Mutational Analysis of a Minibinder Against a Holliday Junction Resolvase

The binder covered a surface of a Holliday junction resolvase from the TACK group of archaea where a helix bearing aromatic side chains lay beside several strands and their connecting loops. The target sequence, which may be one domain of the protein, was: MNRQYARGRAYEYKALIKLREEGWLAQRSAASHSPIDIFAGKGAQTVLIQIKSGKARVKEADRQVLREWAQAFNAKAEIWHFQKRKAISVELVFP

The starting binder, 64 residues long, was: SEEERQYRENYRAARRKGAAFLERLVRRGEITEEEAEEMLEEIMRLVYRFQRRALEEMERERRQ

Modelled complex:
């Protein structure tokens, strides 16, 4: 739709490629009301991933929501930070 | 095998806890019952597929 949405979609696609190159099964979440953008799995490990783009700071309340989802599904939670001209930064949120 | 038993236990625990969590979101009006069911199955299908792949990989390595 707008450029911000198009950029966000591109970052999700880039994350999927990276995960698959590293041997993860990964797919985008179909749920529109979920804080989870990507589900990834390798062996017994499940990872719930939220994609953030730009300079916006992630609030602690948002991290806590992600922790609740991860605890519920016996998973790890990560936030992948994308900024123009910067390397991907992966933040472990749970455990 | 011990690994297979552990994977099965992990699957069941995640399914039980995940279903309970999503049901709480339904009761709070944050998602519909249909959305909760779709989310649960989407996630648990992924968990199952990766467990199966991991078990198959270990079995293949043992035969070498």
């Amino acid at each position: 739709m707008n450029r911000q949405y198009a950029r966000g979609r591109a970052y999700e696609y880039k994350a999927l490629i990276k995960l698959r190159e590293e041997g993860w099964l990964a797919q985008r979440s179909a749920a529109s009301h979920s804080p989870i953008d990507i589900f990834a799995g390798k062996g017994a490990q499940t990872v719930l991933i939220q994609i953030k783009s730009g300079k916006a700071r992630v609030k602690e309340a948002d991290r806590q929501v992600l922790r609740e989802w991860a605890q519920a599904f016996n998973a790890k939670a990560e936030i992948w930070h994308f900024q123009k001209r910067k390397a991907i930064s992966v933040e472990l949120v749970f455990p | 095998s011990e690994e297979e038993r552990q994977y099965r236990e992990n699957y069941r625990a995640a399914r039980r806890k995940g279903a309970a969590f999503l049901e709480r979101l339904v009761r709070r009006g944050e998602i519909t019952e249909e959305e909760a069911e779709e989310m649960l199955e989407e996630i648990m299908r992924l968990v199952y597929r990766f467990q199966r792949r991991a078990l198959e990989e270990m079995e293949r390595e043992r035969r070498q």

The binder's first helix lay against Glu68, Trp69, Ala72 and Phe73 of the target helix. Its second helix ran from the target loop at Ala30, across Phe39 and Leu25 on the strands, to the turn at Gly43. Each design below was a mutant of the running best binder and was compared with it. All structures and changes in binding were computed, not measured in a laboratory.

Design 1. F21L, E30W and L46M were examined together, and the prediction was a large loss of binding. The complex could not be modelled reliably. Binder Phe21 had rested against target Glu68, Trp69 and Ala72, and binder Leu46 against target Phe39, whereas binder Glu30 had no consistent partner. Leucine may have covered the target helix less well than an aromatic ring, but no one mutation could be blamed.

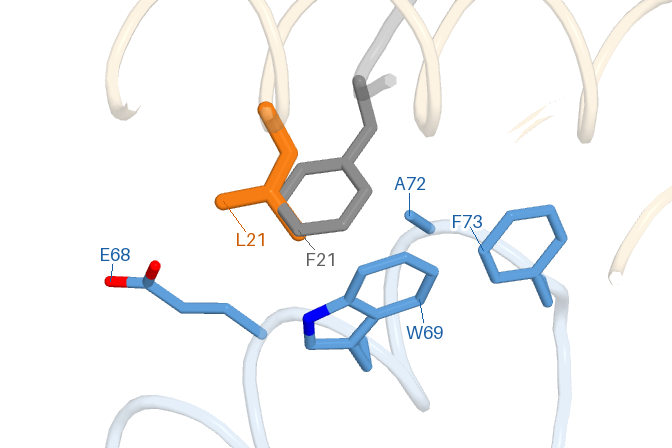
F21L beside target Glu68, Trp69, Ala72 and Phe73, with the old side chain in gray, the new one in orange and target residues in blue. These views use one predicted model apiece and draw its polar contacts as dashes; the text counts only contacts that most of the models share.

Design 2. The Q51I change was predicted to hurt binding. Binder Gln51 had only grazed target Gly43, and isoleucine made no lasting contact with the target. So small a difference in contacts did not explain the result.

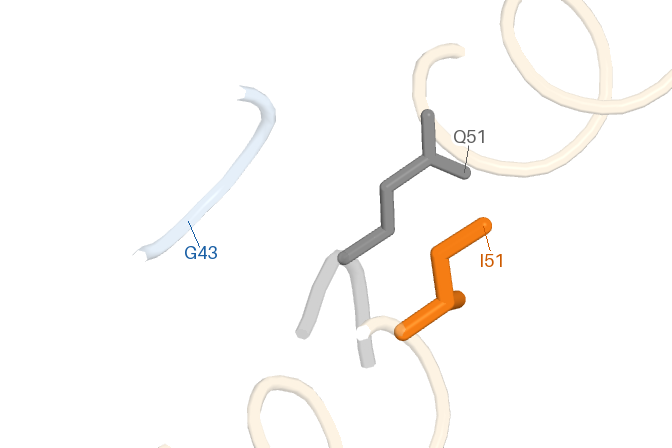
Q51I near target Gly43.

Design 3. The predicted effect of N10M, M39K and V47K, judged against the running best, was an improvement. Binder Met39 had lain against target Ala31 and Trp69. Lys39 kept the Trp69 contact and hydrogen bonded to target Ser29, Ser32 and Ser34. Lysine suits such a boundary, since its hydrocarbon stem can cover a ring while its amino group reaches hydroxyls. Binder Lys47, replacing a valine that merely brushed target Thr46, hydrogen bonded to that threonine and the backbone of target Phe73. Met10, like the asparagine before it, skimmed target Ala44, and binder Lys17 gained a hydrogen bond to target Asn74. The new polar contacts plausibly helped, although the contributions could not be separated. All three mutations were carried forward.

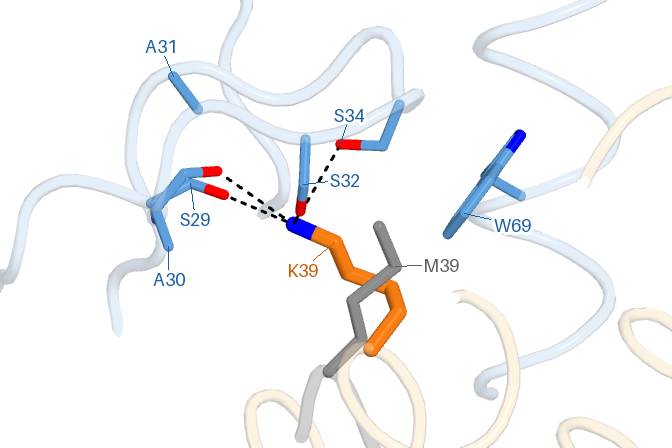
M39K with target Ser29, Ser32, Ser34 and Trp69.

Design 4. Carrying I43R, the binder was expected to attach far less firmly, and no trustworthy placement on the target emerged. Binder Ile43 had sat among the target's Phe39, Trp69 and Phe73. Arginine probably brought too much length, and a charge that is costly to bury, into this aromatic cluster.

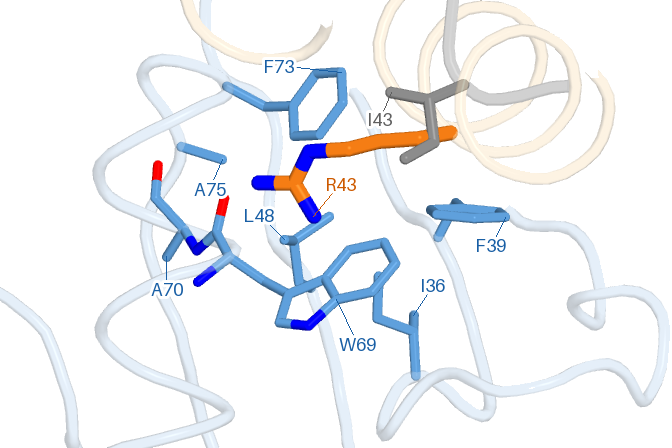
I43R, laid onto the earlier design's pose, among target Phe39, Trp69 and Phe73.

Design 5. E42R was examined next, and the prediction was sharply reduced binding. Binder Glu42 had hydrogen bonded to the backbone of target Ala30 and leaned on target Phe39. Arginine only brushed the target loop from Ser29 to Ala31. Binder Lys39 exchanged its bond to target Ser29 for one to the Ser32 backbone, and binder Leu25 lost target Trp69. A carboxylate can accept a hydrogen bond from a backbone amide and arginine cannot, so the mutation likely removed an anchor on this loop.

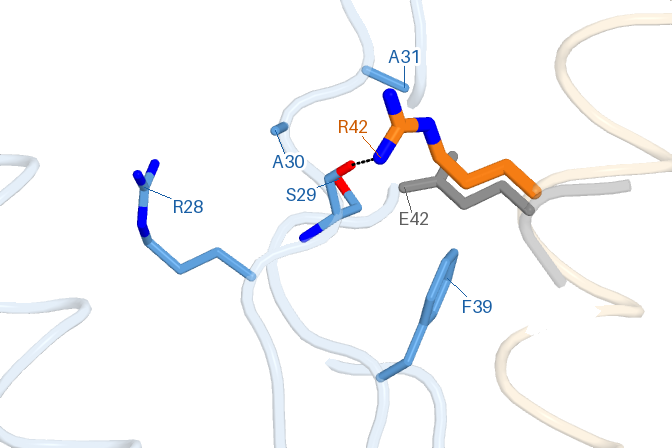
E42R beside target Ser29, Ala30, Ala31 and Phe39.

Design 6. The R49L change was predicted to help binding. Binder Arg49 had hydrogen bonded to target Gln27, while leucine made only light contact with target Leu25. The contacts offered little explanation, although a compact nonpolar group may have suited the neighboring leucine better than a flexible, charged one. R49L joined the running best.

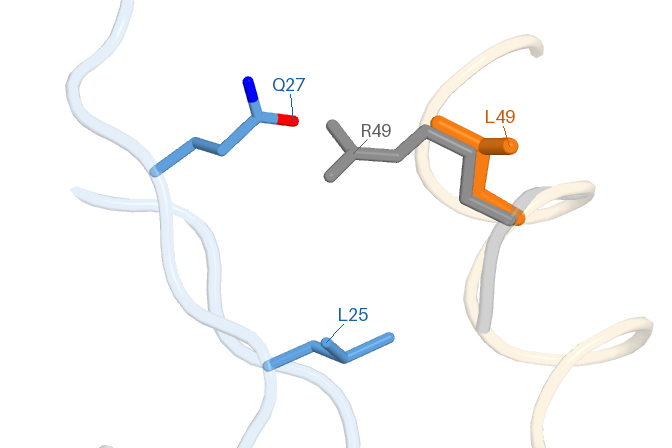
R49L near target Leu25 and Gln27.

Design 7. The computed effect of R53Y on binding was essentially neutral. Both arginine and tyrosine lay against target Leu25, suggesting that a long stem and a ring could cover it about equally well. The running best kept Arg53.

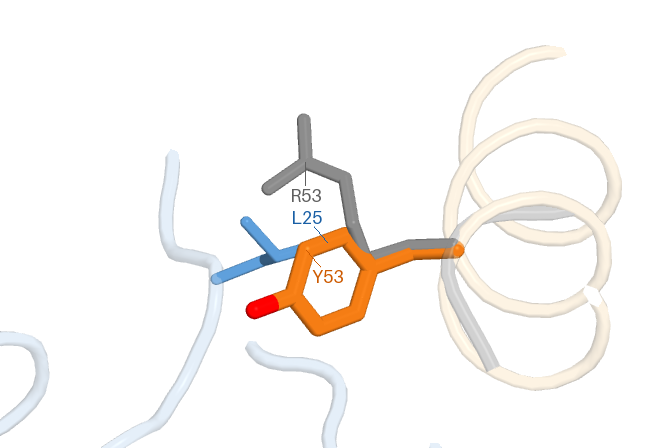
R53Y against target Leu25.

Design 8. With E35F, the binder was expected to hold the target less firmly. Binder Glu35 had rested against target His33 and hydrogen bonded to it. Phenylalanine instead met target Ala31 and Ser34. A bulky, nonpolar ring may have been a poor match for this largely polar loop, and the mutation was not kept.

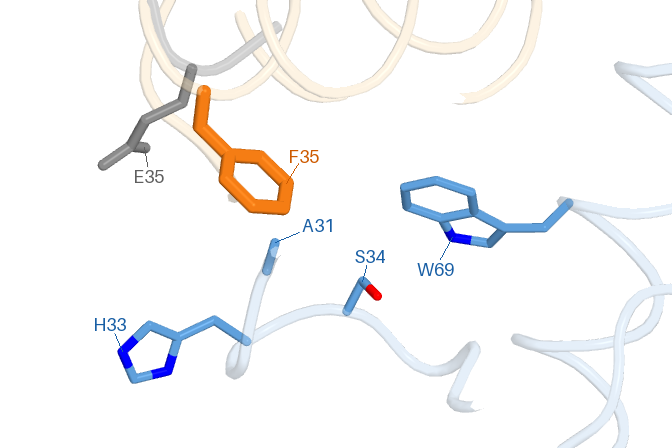
E35F beside target Ala31, His33 and Ser34.

Design 9. F21Q was examined alone, and the prediction was a severe loss of binding, with no dependable model of the complex. Binder Phe21 had spanned target Glu68, Trp69 and Ala72. A flexible, polar amide presumably could not replace the broad nonpolar face that the ring presented to the target helix.

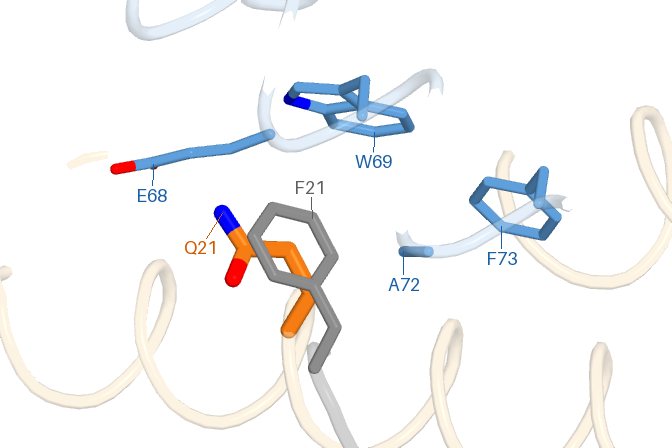
F21Q beside target Glu68, Trp69, Ala72 and Phe73.

Design 10. The combination of A14V, F21Y and E42D was predicted to hurt binding greatly. Binder Tyr21 kept the ring's contacts and added a hydrogen bond to target Glu68, and Val14 pressed on target Phe73, which alanine had only grazed. Asp42 still touched target Phe39 but lost the bond to the Ala30 backbone, perhaps because aspartate is one carbon shorter than glutamate. Binder Tyr7 also left target Ala44. The lost anchor echoed design 5, but the other mutations could have contributed.

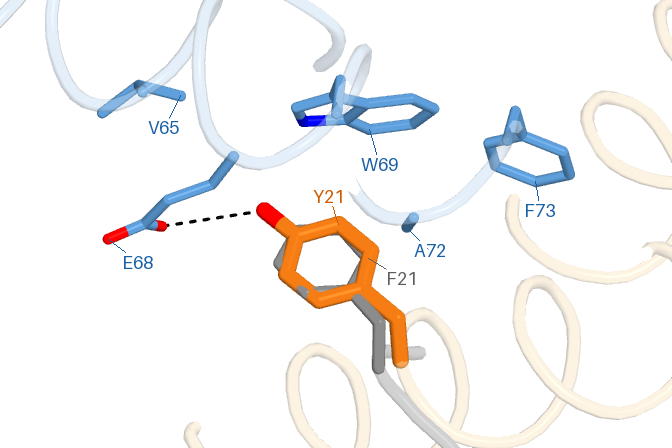
F21Y with target Glu68, Trp69, Ala72 and Phe73.

Design 11. The predicted effect of A13P, relative to the running best, was a reduction in binding. Binder Ala13 had made only a glancing contact with target Asn74, and proline made no persistent one. Elsewhere, the backbone hydrogen bond between binder Gly18 and target Ala72 disappeared, as did the contact of binder Tyr7 with target Ala44. Proline lacks the amide hydrogen that a helix needs, so it probably distorted the first helix.

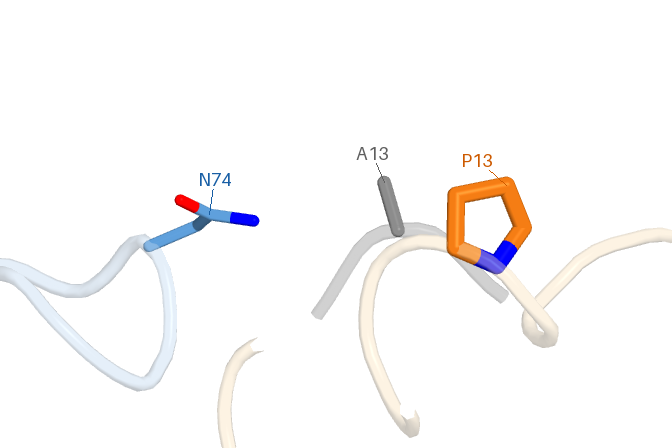
A13P near target Asn74.

Design 12. Carrying L25R, E42I and F50Y, the binder was expected to attach much less firmly. Binder Arg25 kept the leucine's contact with target Trp69 and formed a salt bridge with target Glu68. Tyr50 hydrogen bonded to the backbone of target Gly23, moving from target Phe39 and Ala40 toward Lys42 and Gly43. Ile42 touched target Gln27 and Phe39 but could not hydrogen bond to Ala30, and binder Gly18 lost its bond to target Ala72. The new polar contacts apparently did not offset these losses, though the cause could not be assigned to one mutation.

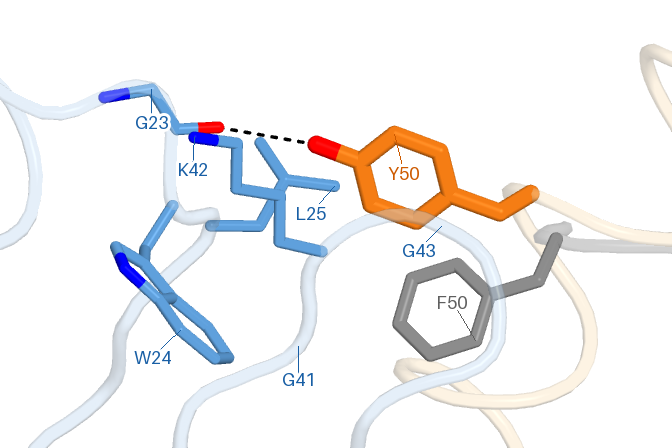
F50Y near target Gly23, Leu25, Gly41, Lys42 and Gly43, with the old binder laid onto the new pose.

Design 13. L22P was examined, and the prediction was greatly weakened binding. The binder could not be placed with any certainty. Its Leu22 had nestled against target Trp69 and Phe73, so proline likely both removed a hydrophobic contact and disturbed the helix that carried binder Phe21.

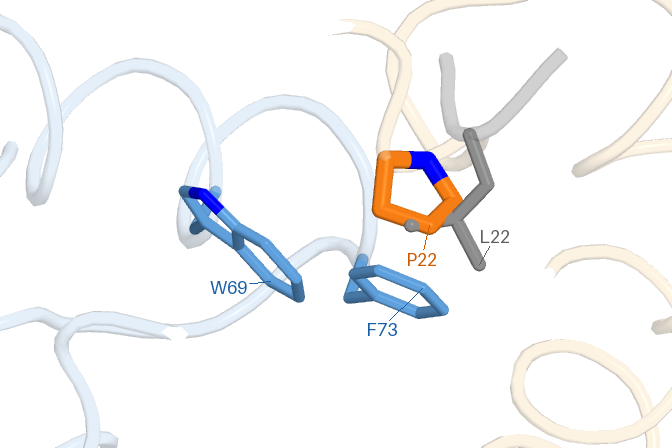
L22P, laid onto the earlier design's pose, beside target Trp69 and Phe73.

Design 14. The R53D change was predicted to hurt binding. Aspartate scarcely reached target Leu25, which arginine had covered. Because tyrosine had been tolerated here, a positive charge seemed unnecessary, and the likelier problem was a short, acidic side chain facing a nonpolar one.

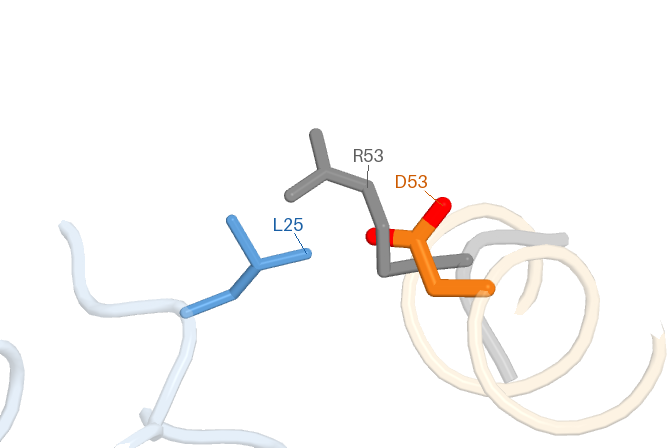
R53D near target Leu25.

Design 15. The computed effect of G18V, K39M and I43R was a large reduction in binding, and no credible arrangement of the complex was found. Binder Gly18 had approached target Ala72 backbone to backbone, probably leaving little room for valine. Methionine could not reproduce the bond from binder Lys39 to target Ser29. However, I43R had been as disruptive alone, so little could be concluded about the other two mutations.

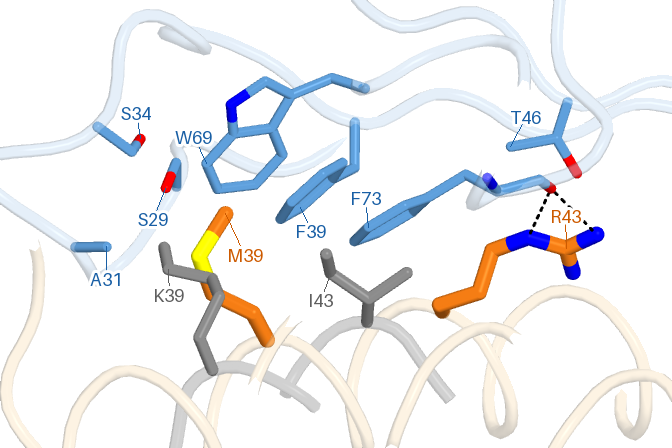
K39M and I43R near target Ser29, Ser34, Phe39, Trp69 and Phe73.

Design 16. With K17R, the binder was expected to attach about as firmly as before. Arginine kept the contact with target Ala72 but lacked the lysine's hydrogen bonds to target Asn74 and the Gln71 backbone. Those bonds therefore appeared to contribute little, perhaps because water could replace them. Lys17 stayed in the running best.

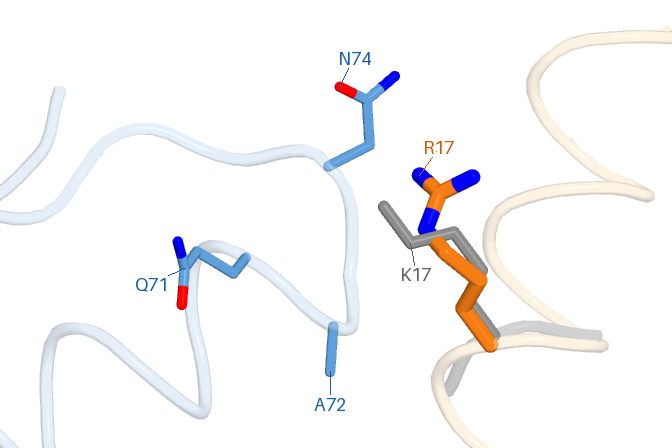
K17R beside target Gln71, Ala72 and Asn74.

Design 17. F50A was examined, and the prediction was enhanced binding. Binder Phe50 had covered target Leu25, Phe39, Ala40 and Gly41, whereas alanine touched Gly41 and Lys42. Binder Leu46 then gained contacts with target Leu25, Ala40 and Gly41, taking over much of the vacated surface. Removing the ring probably let the second helix settle closer to the target strands. F50A was carried forward.

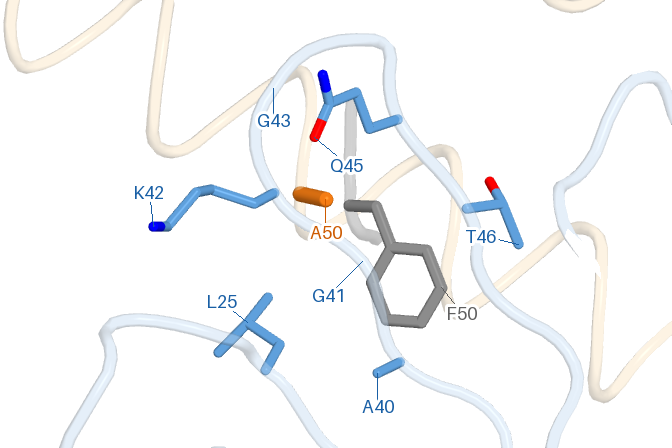
F50A over target Leu25, Ala40, Gly41 and Lys42.

Design 18. The combination of K39M, K47V and A50F, which restored three starting residues, was predicted to hurt binding severely. Binder Met39 lay against the target loop and Trp69, but without the lysine's hydrogen bonds to target Ser29, Ser32 and the Ala30 backbone. Val47 lost the bonds to target Thr46 and the Phe73 backbone. With Phe50 back, binder Leu46 gave up its recently gained contacts. This agreed with designs 3 and 17, without separating the roles of the two lysines.

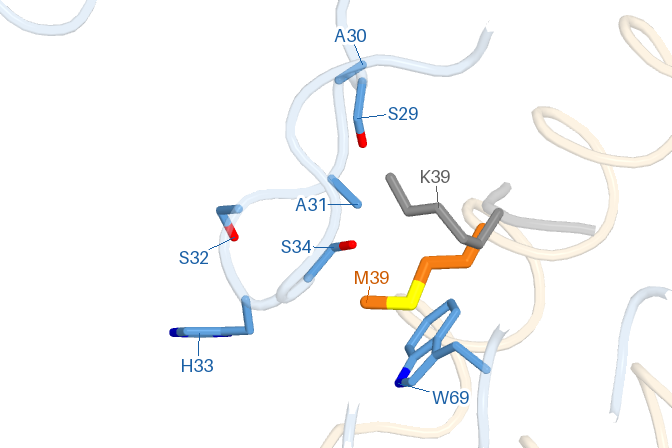
K39M beside the target loop from Ser29 to Ser34, and Trp69.

Design 19. The predicted effect of E35T, judged against the running best, was about neutral. Threonine lost the glutamate's hydrogen bond to target His33 and only lightly touched that residue and Ser32. The bond thus seemed dispensable, which suggested that the penalty in design 8 came from the size or nonpolar character of phenylalanine. Glu35 was retained.

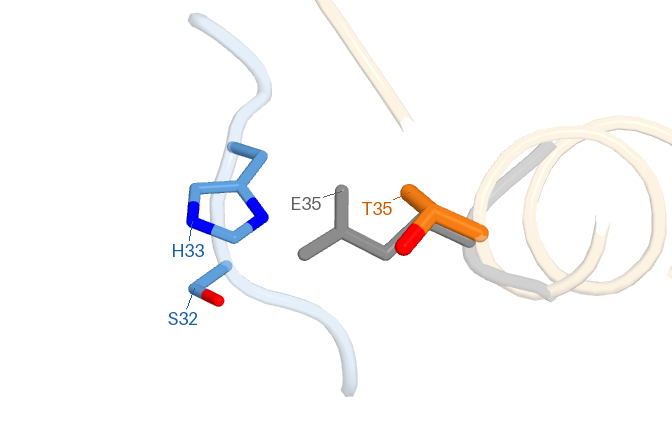
E35T near target Ser32 and His33.

The best binder overall was design 17, which carried N10M, M39K, V47K, R49L and F50A. Its interface was modelled with confidence, and it was predicted to bind far better than the starting binder. Its sequence was: SEEERQYREMYRAARRKGAAFLERLVRRGEITEEEAEEKLEEIMRLKYLAQRRALEEMERERRQ

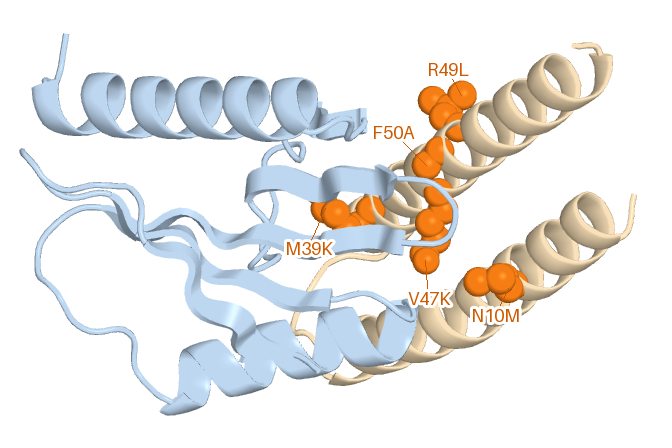
The whole final complex, with the target in pale blue, the binder in pale orange and the side chains that differ from the start as orange spheres.

Against this target, the predictions favored a hydrophobic center with polar anchors around it. Binder Phe21, Leu22 and Ile43 carried that center, on the aromatic patch formed by target Phe39, Trp69 and Phe73, with binder Leu25, Leu40 and Met44 alongside. At the target's serine-rich loop, the predictions favored Glu42, able to reach the Ala30 backbone. They also favored Lys39 at that loop and Lys47 at target Thr46, although neither lysine was tested alone. Over the target strands, they favored a small residue at binder position 50, leaving room for Leu46, with leucine at 49 and arginine or tyrosine at 53 to cover target Leu25.

The predictions disfavored glutamine at binder position 21, arginine at 42 or 43, proline in the first helix, a bulky ring at 35, aspartate at 53 and, for unclear reasons, isoleucine at 51. Hydrogen bonds from positions 17, 35 and 49 appeared expendable, and new ones elsewhere did not rescue designs that had lost the anchor at position 42.